Designing an antibody Fv against nitrogen regulatory protein P-II

The target was nitrogen regulatory protein P-II from Mycobacterium tuberculosis: MKLITAIVKPFTLDDVKTSLEDAGVLGMTVSEIQGYGRQKGHTEVYRGAEYSVDFVPKVRIEVVVDDSIVDKVVDSIVRAARTGKIGDGKVWVSPVDTIVRVRTGERGHDAL

The starting Fv, numbered sequentially along each of its VH and VL chains, was: VH: QITLKESGPTLVKPTQTLTLTCTFSGFVPGVTIPEASWIRQPPGKALEWLASINWNNNKFYNPSLKSRLTVTKDTSKNQVVLTMTNMDPVDTATYYCARAYFFMIIYWGQGTLVTVSS VL: DIQMTQSPSSLSTSVGDRVTITCRASQDIDDKLAWYQQKPGKAPKLLIYDADVLKSGVASRFSGSGSGTDFTFTISSLQPEDVATYFCQQYYDLPITFGQGTKLEIK

The predicted pose of the binder on its target:
């Protein structure tokens, strides 16, 4: 089992969600976050003032998938979230040693 | 699917205050209303940006109208509210709410026509 | 304020034709320009943002190009469902400003 974590631009979330559903993803969690990276130092011009925005809104998407579909799911997220501009985000994969469905106690693949 | 719907009066009298409410539905869990903008279009004229409110509750107003505008949000109701004081017949327009990202408009509401006349 | 000058104001052409609409900014706006389609009685729909990025789910016959002050929107082969008003938006600086729109019709 692997955990796929994606940080993407907020307005790509609907496209990423659709792409994940088409790839057979059973469920996902979404968090609103603030990201810091190549967009740092962006200047917001406000009548009579300038200020920098160091952290910008992003969304974090987390899904647990079987090892057999990891590459497909990563590719689906990347295609759906790509704009080609600065701040598109990142996707990474982490191992998951144990997963349990809370309602039933099912473990491993059966918990998905 | 994210949807936005404007609500409020369709007819106001000169000098009255207009209050428009934008209700977000299909909103992604994670709590806060993202950036919202209000835009209007007078009949036969270009679109005019009125105000925006971001995720951090910072408010931005068109300087030509700033003294007349107030934008607020109520996260518990998934609503953004625009108030525009001292309405005049030249303010007759279709008023849109919109979801934005650093002022880029991503999704538009259906719009509501507001007529200002005696 | 940044003025957006859009041309032409209206255009009538045939199915299959290439359509070109331009927006000019009164000052450099980098790539902070979006293109919208609005069909009669409907909400505007985002087609292209950051001058040249096609929104997901938008047909590939639509494209955008340009940076700085001169921007172009293209429909490579006009389809009947493309009858609409098209307009640009700059979001480089406040106040946000829009082009006046181009009404596209089929002969």
């Amino acid at each position: 089992m692997k955990l796929i974590t994606a940080i993407v631009k907020p307005f790509t979330l609907d496209d990423v969600k659709t792409s994940l559903e088409d790839a057979g993803v059973l469920g996902m969690t979404v968090s609103e976050i603030q990201g810091y990276g190549r967009q740092k130092g962006h200047t917001e011009v406000y009548r009579g003032a300038e200020y920098s925005v160091d952290f910008v809104p992003k969304v974090r998407i987390e899904v647990v998938v079987d090892d057999s579909i990891v590459d497909k799911v990563v590719d689906s997220i990347v295609r759906a979230a790509r704009t080609g501009k600065i701040g598109d985000g990142k996707v990474w994969v982490s191992p998951v040693d144990t997963i349990v469905r809370v309602r039933t106690g099912e473990r491993g693949h059966d918990a998905l | 699917q994210i949807t936005l719907k404007e609500s409020g009066p369709t007819l106001v009298k000169p000098t009255q205050t207009l209050t428009l409410t934008c209700t977000f539905s299909g909103f992604v869990p994670g709590v806060t209303i993202p950036e919202a903008s209000w835009i209007r279009q007078p009949p036969g004229k270009a679109l005019e940006w009125l105000a925006s409110i971001n995720w951090n509750n910072n408010k931005f107003y068109n300087p030509s109208l700033k003294s007349r505008l107030t934008v607020t949000k109520d996260t518990s109701k998934n609503q953004v509210v625009l108030t525009m004081t001292n309405m005049d017949p030249v303010d007759t327009a279709t008023y849109y709410c919109a979801r934005a990202y650093f002022f880029m408009i991503i999704y538009w509401g259906q719009g509501t026509l507001v007529t200002v006349s005696s | 304020d940044i003025q957006m000058t859009q041309s032409p104001s209206s255009l009538s052409t045939s199915v299959g034709d290439r359509v070109t609409i331009t927006c000019r900014a009164s000052q450099d706006i980098d790539d902070k320009l979006a293109w919208y389609q609005q069909k009669p009685g409907k909400a505007p729909k985002l087609l292209i943002y950051d001058a040249d990025v096609l929104k997901s789910g938008v047909a590939s016959r639509f494209s955008g190009s340009g940076s700085g002050t001169d921007f172009t929107f293209t429909i490579s082969s006009l389809q009947p469902e493309d009858v609409a008003t098209y307009f640009c938006q700059q979001y480089y600086d406040l106040p946000i400003t829009f082009g006046q729109g181009t009404k596209l019709e089929i002969k």

Every structure and binding effect described here was predicted by computation, and none was measured.

The first design was VH W55M + VL Y49I. VH Trp55 had rested on target Pro57, and VL Tyr49 on target Phe11 and Thr83. The pair was predicted to make the binder neither tighter nor looser, so the starting design stayed. The methionine still reached Pro57, while the isoleucine kept only Phe11. The pose shifted, and new hydrogen bonds to target Gln34 and Gln39 may have offset the smaller side chains.

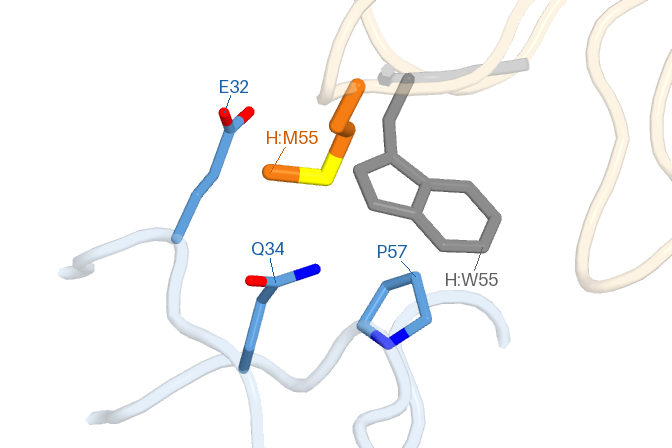
VH W55M is shown with the old side chain gray, the new one orange, and target Glu32, Gln34 and Pro57 blue. These views use one predicted model apiece and draw its polar contacts as dashes; only those that persist from model to model count as bonds in the text.

Next came VH P29S + T32S, in CDR-H1. The proline had no steady contact, and the threonine hydrogen-bonded to target Glu32. The computed result was essentially no change in binding, and neither substitution was kept. VH Ser32 held that bond, as its hydroxyl would suggest, and added another through its backbone.

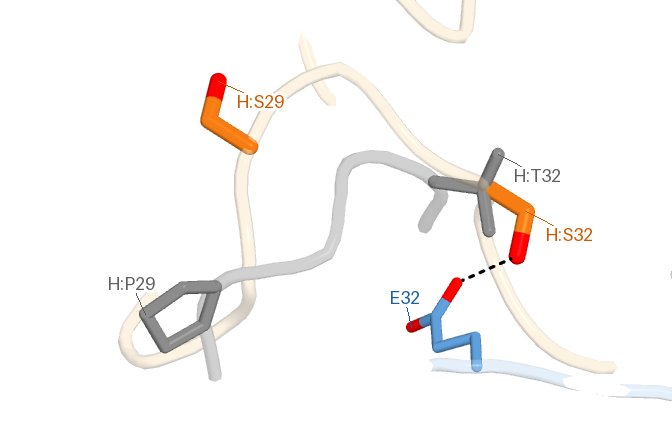
VH P29S + T32S is shown beside target Glu32.

Then came VH Y101L + M104H + VL V53Q. The tyrosine had covered target Pro10 and Phe11 and hydrogen-bonded to the Pro57 backbone. The methionine also touched Phe11, and the valine met target Thr83 and Lys85. Engineered into the starting design, these substitutions greatly loosened predicted binding and were dropped. No reliable pose emerged, so disruption of the hydrophobic cover on Phe11 was only a plausible explanation.

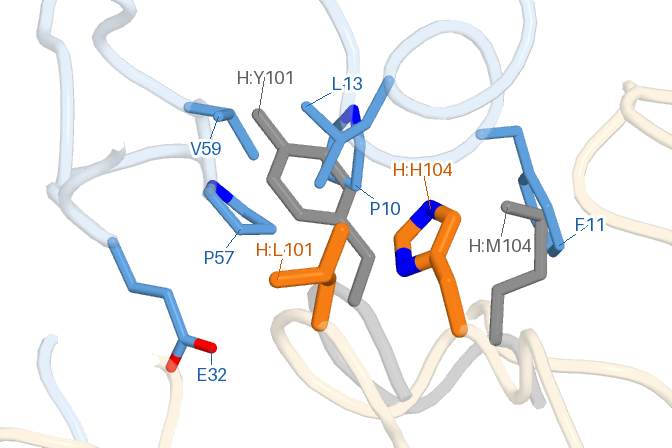
VH Y101L + M104H is shown near target Pro10, Phe11 and Pro57, with the old binder laid onto the new pose.

VH V28F + T32S replaced a valine with no steady contact and the threonine bonded to target Glu32. Incorporating them boosted predicted affinity, giving a new best design so far. VH Phe28 lay against target Leu13, Lys17 and Val30, and the serine again added its backbone bond. Since the serine had brought no gain alongside VH P29S, the ring reaching a largely hydrophobic patch was the likelier cause.

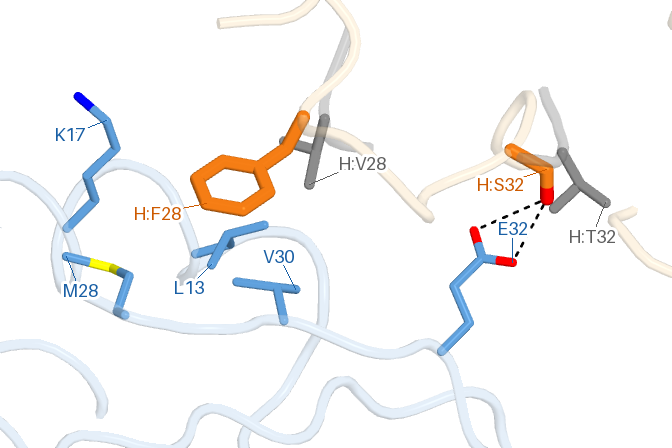
VH V28F + T32S is shown with target Leu13, Lys17, Val30 and Glu32.

In VH N56E + M104R, the asparagine had grazed target Gln34, and the methionine had sat on target Phe11. The pair made a looser binder in the prediction and was set aside. VH Arg104 formed a salt bridge with target Glu44, while VH Glu56 touched target Val53 and approached Asp54. That like-charge repulsion, with lost contacts to target Phe11 and Glu32, probably outweighed the bridge.

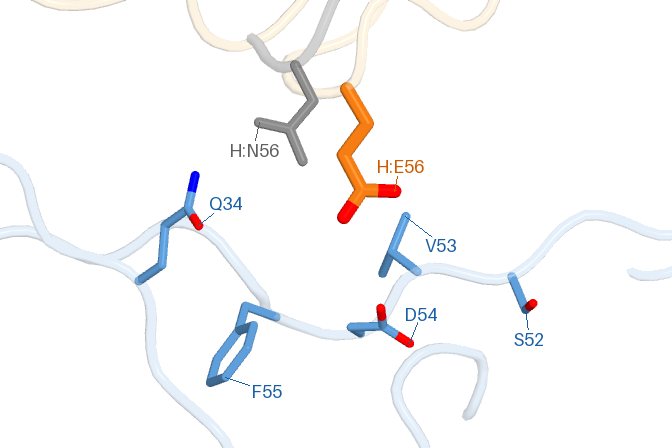
VH N56E is shown with target Gln34, Val53 and Asp54.

The next design was VH F102M + VL D93S. The phenylalanine had pressed against target Val53, Val56 and Pro57, while the aspartate skimmed target Tyr46, Arg47 and Gly48. The modelled result was an improvement in binding, and both were carried forward. The methionine retained the two valines, the serine brushed target Glu44 and Val45, and VH Tyr101 settled against Pro57. These contacts did not clearly explain the gain.

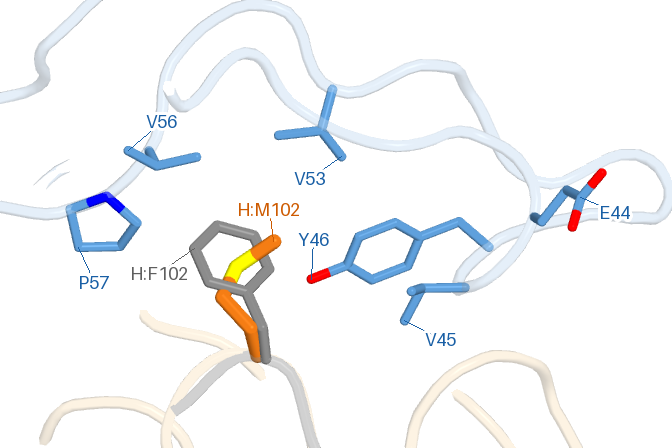
VH F102M is shown with target Val53, Val56 and Pro57.

VH S32Y + VL D50T + S56Y changed residues that hydrogen-bonded to target Glu32, Lys85 and Asp15, respectively. Built into the best design so far, they sharply weakened predicted binding and were discarded. There was no trustworthy pose to inspect, though tyrosines may have been too bulky for sites that accommodated serine.

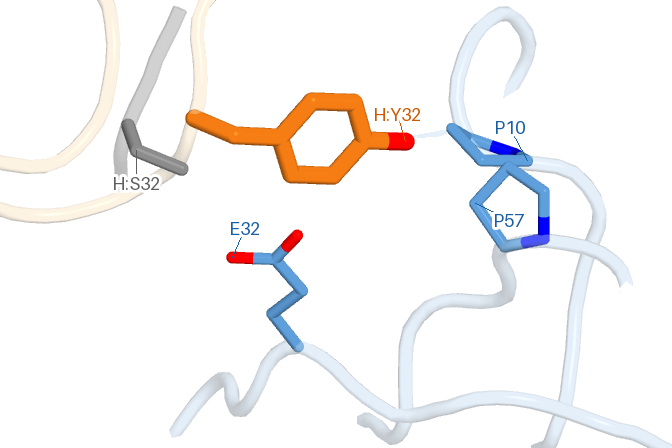
VH S32Y is shown with target Pro10, Glu32 and Pro57.

In VH P34Y + N56K + VL L94Y, neither VH residue had a steady contact, and the leucine only grazed target Glu44, Tyr46 and Arg47. Incorporating them raised computed affinity, and all were kept. VH Tyr34 lay across target Pro10, Glu32, Pro57 and Val59, VL Tyr94 met target Ala49, and the lysine scarcely reached target Ser52. The two rings probably filled unused space, although neither was tested alone.

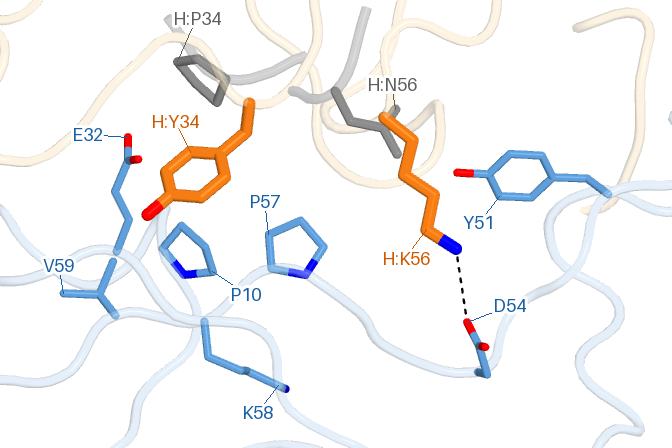
VH P34Y + N56K is shown with target Pro10, Glu32, Asp54, Pro57 and Val59.

VH F28Y + N58F followed. The phenylalanine had leaned on target Leu13 and Lys17, and the asparagine on target Tyr51. The binder was predicted to be about as tight as before, and the pair was not adopted. VH Tyr28 made no steady contact, whereas VH Phe58 covered target Tyr51 and Val53, so losses and gains may have cancelled.

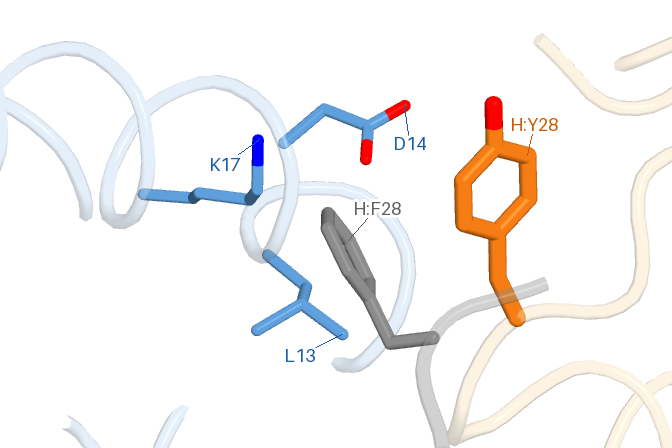
VH F28Y is shown with target Leu13, Asp14 and Lys17.

VH F28V + S32T + I33L altered that same phenylalanine, the serine bonded to target Glu32, and an isoleucine without a steady partner. The predicted result was a probable loss of binding, so the best design so far stood. VH Leu33 reached target Glu32, Ile33 and Gln34, and the valine touched Glu32. However, the threonine disengaged and VH Tyr34 lost much of its packing, suggesting an unfavorable rearrangement of the loop.

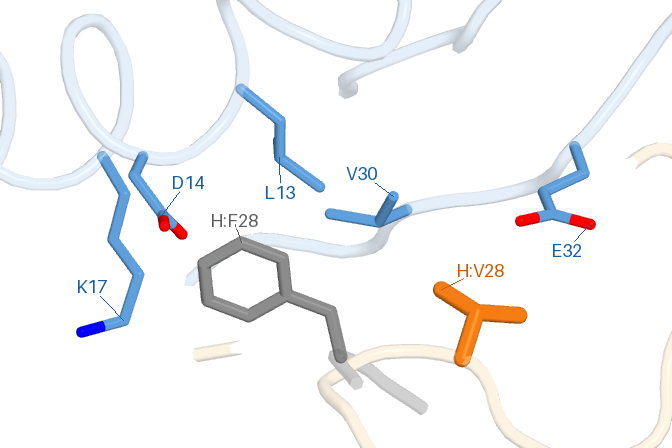
VH F28V is shown with target Leu13, Lys17, Val30 and Glu32.

In VH I33L + A100S + M102F, only the methionine had steady contacts, with target Tyr46 and Val56. Engineered into the best design so far, the substitutions slightly tightened modelled binding and were retained. VH Leu33 nestled among target Pro10, Glu32, Pro57 and Lys58, and VH Phe102 spanned target His42, Tyr46, Val53, Val56 and Pro57. The serine found no partner. Broader packing probably helped, perhaps tempered by VH Phe28 losing its contacts.

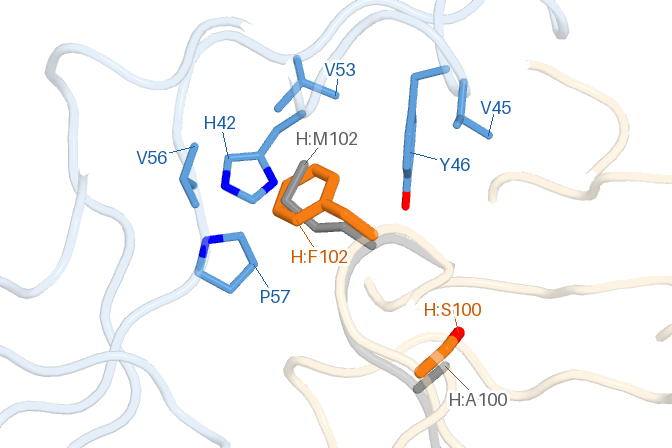
VH A100S + M102F is shown with target His42, Tyr46, Val53, Val56 and Pro57.

VH F102M + VL K32R + Y94L replaced that broadly packed phenylalanine, a lysine against target Gly41, and a tyrosine on target Val45, Gly48 and Ala49. Incorporating them reduced predicted affinity, and they were dropped. The methionine held only target Tyr46 and Val56, and both new VL residues made just glancing contact. Thinner packing at several sites was the likely cost.

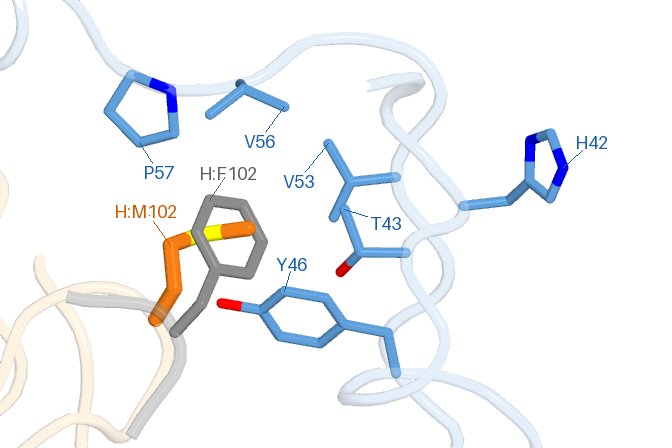
VH F102M is shown with target His42, Tyr46, Val56 and Pro57.

Next was VH P29T + G30F + VL V53T. The proline had touched target Leu13, the glycine backbone had bonded to target Glu32, and the valine had met target Thr83 and Lys85. These left the modelled binder neither tighter nor looser and were not kept. Both VH positions disengaged and VL Thr53 retained only Thr83, but VH Phe28 moved onto target Leu13, Val30 and Ser31, possibly compensating.

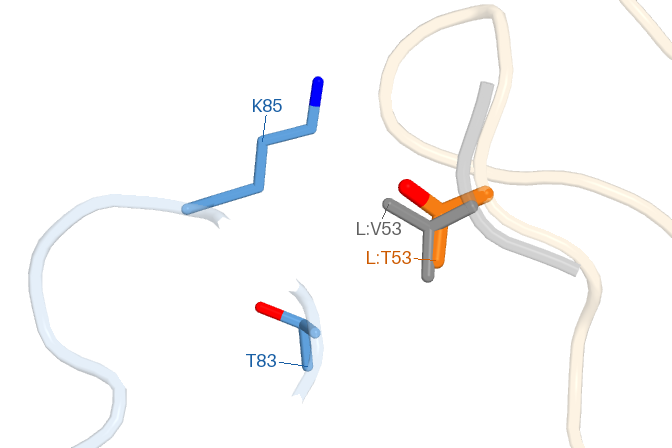
VL V53T is shown with target Thr83 and Lys85.

VH F60Y + F102M + VL Y94P changed three rings. VH Phe60 had covered target Tyr46, Ala49 and Tyr51, VH Phe102 the patch around target Tyr46 and Val56, and VL Tyr94 target Val45, Gly48 and Ala49. The computed result was a loss of binding, and the design was set aside. The new tyrosine touched target Glu50 and Tyr51 and bonded to the Glu50 backbone. The methionine met only Tyr51 and Val56, and the proline only Ala49. Lost contact around Val45 and Tyr46 plausibly outweighed the new bond.

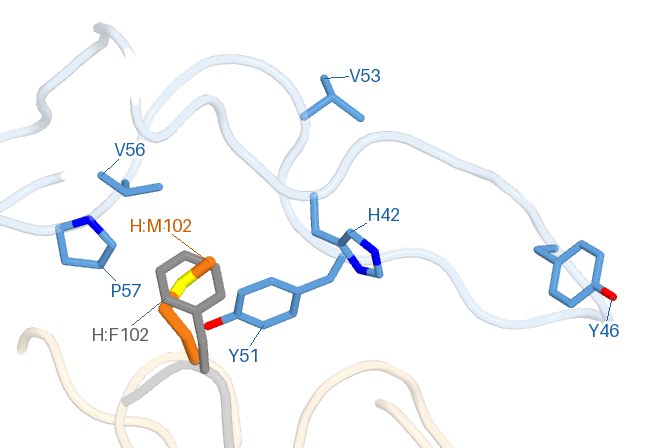
VH F102M is shown with target His42, Tyr46, Tyr51 and Val56.

VH N54D + VL Y94L changed an asparagine hydrogen-bonded to target Tyr46 and the tyrosine on target Val45, Gly48 and Ala49. Built into the best design so far, the pair loosened predicted binding and was not kept. The aspartate preserved the bond, but the leucine reached only Val45. Every design that removed VL Tyr94 fared worse, which implicated its ring without isolating it.

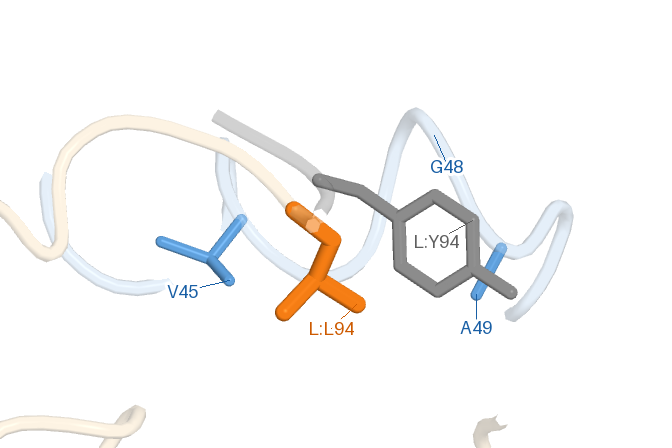
VL Y94L is shown with target Val45, Gly48 and Ala49.

The best design overall carried VH V28F + T32S + I33L + P34Y + N56K + A100S and VL D93S + L94Y. It was predicted to bind far better than the start, with moderate confidence in the interface. Its sequence was: VH: QITLKESGPTLVKPTQTLTLTCTFSGFFPGVSLYEASWIRQPPGKALEWLASINWKNNKFYNPSLKSRLTVTKDTSKNQVVLTMTNMDPVDTATYYCARSYFFMIIYWGQGTLVTVSS VL: DIQMTQSPSSLSTSVGDRVTITCRASQDIDDKLAWYQQKPGKAPKLLIYDADVLKSGVASRFSGSGSGTDFTFTISSLQPEDVATYFCQQYYSYPITFGQGTKLEIK

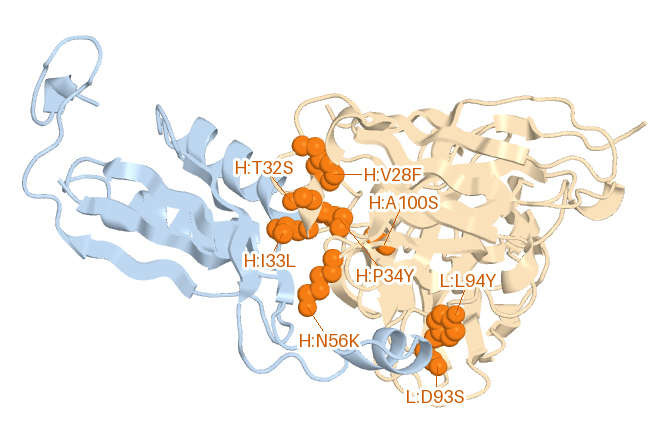
The final complex is shown with the target pale blue, the binder pale orange, and side chains differing from the start as orange spheres.

So what did this target want? The predictions favored aromatic and hydrophobic cover over target Pro10, Phe11 and Pro57, supplied by VH Leu33, Tyr34, Tyr101, Met104 and Ile106, with VL Tyr49. They also favored rings along target Val45 to Tyr51, from VL Tyr94 and VH Phe60, Phe102 and Phe103, although methionine served at VH 102 in an earlier background. Around these patches they retained small hydrogen-bond donors, VH Ser32 for target Glu32 and VL Ser56 for target Asp15, and acidic VL Asp31, Asp50 and Asp52 around target Lys85.

The predictions disfavored designs that put polar or charged residues at VH 104, an acid near target Asp54, bulky rings in place of those serines, or a smaller side chain at VL 94. Because substitutions always came in groups, each of these preferences remained an inference.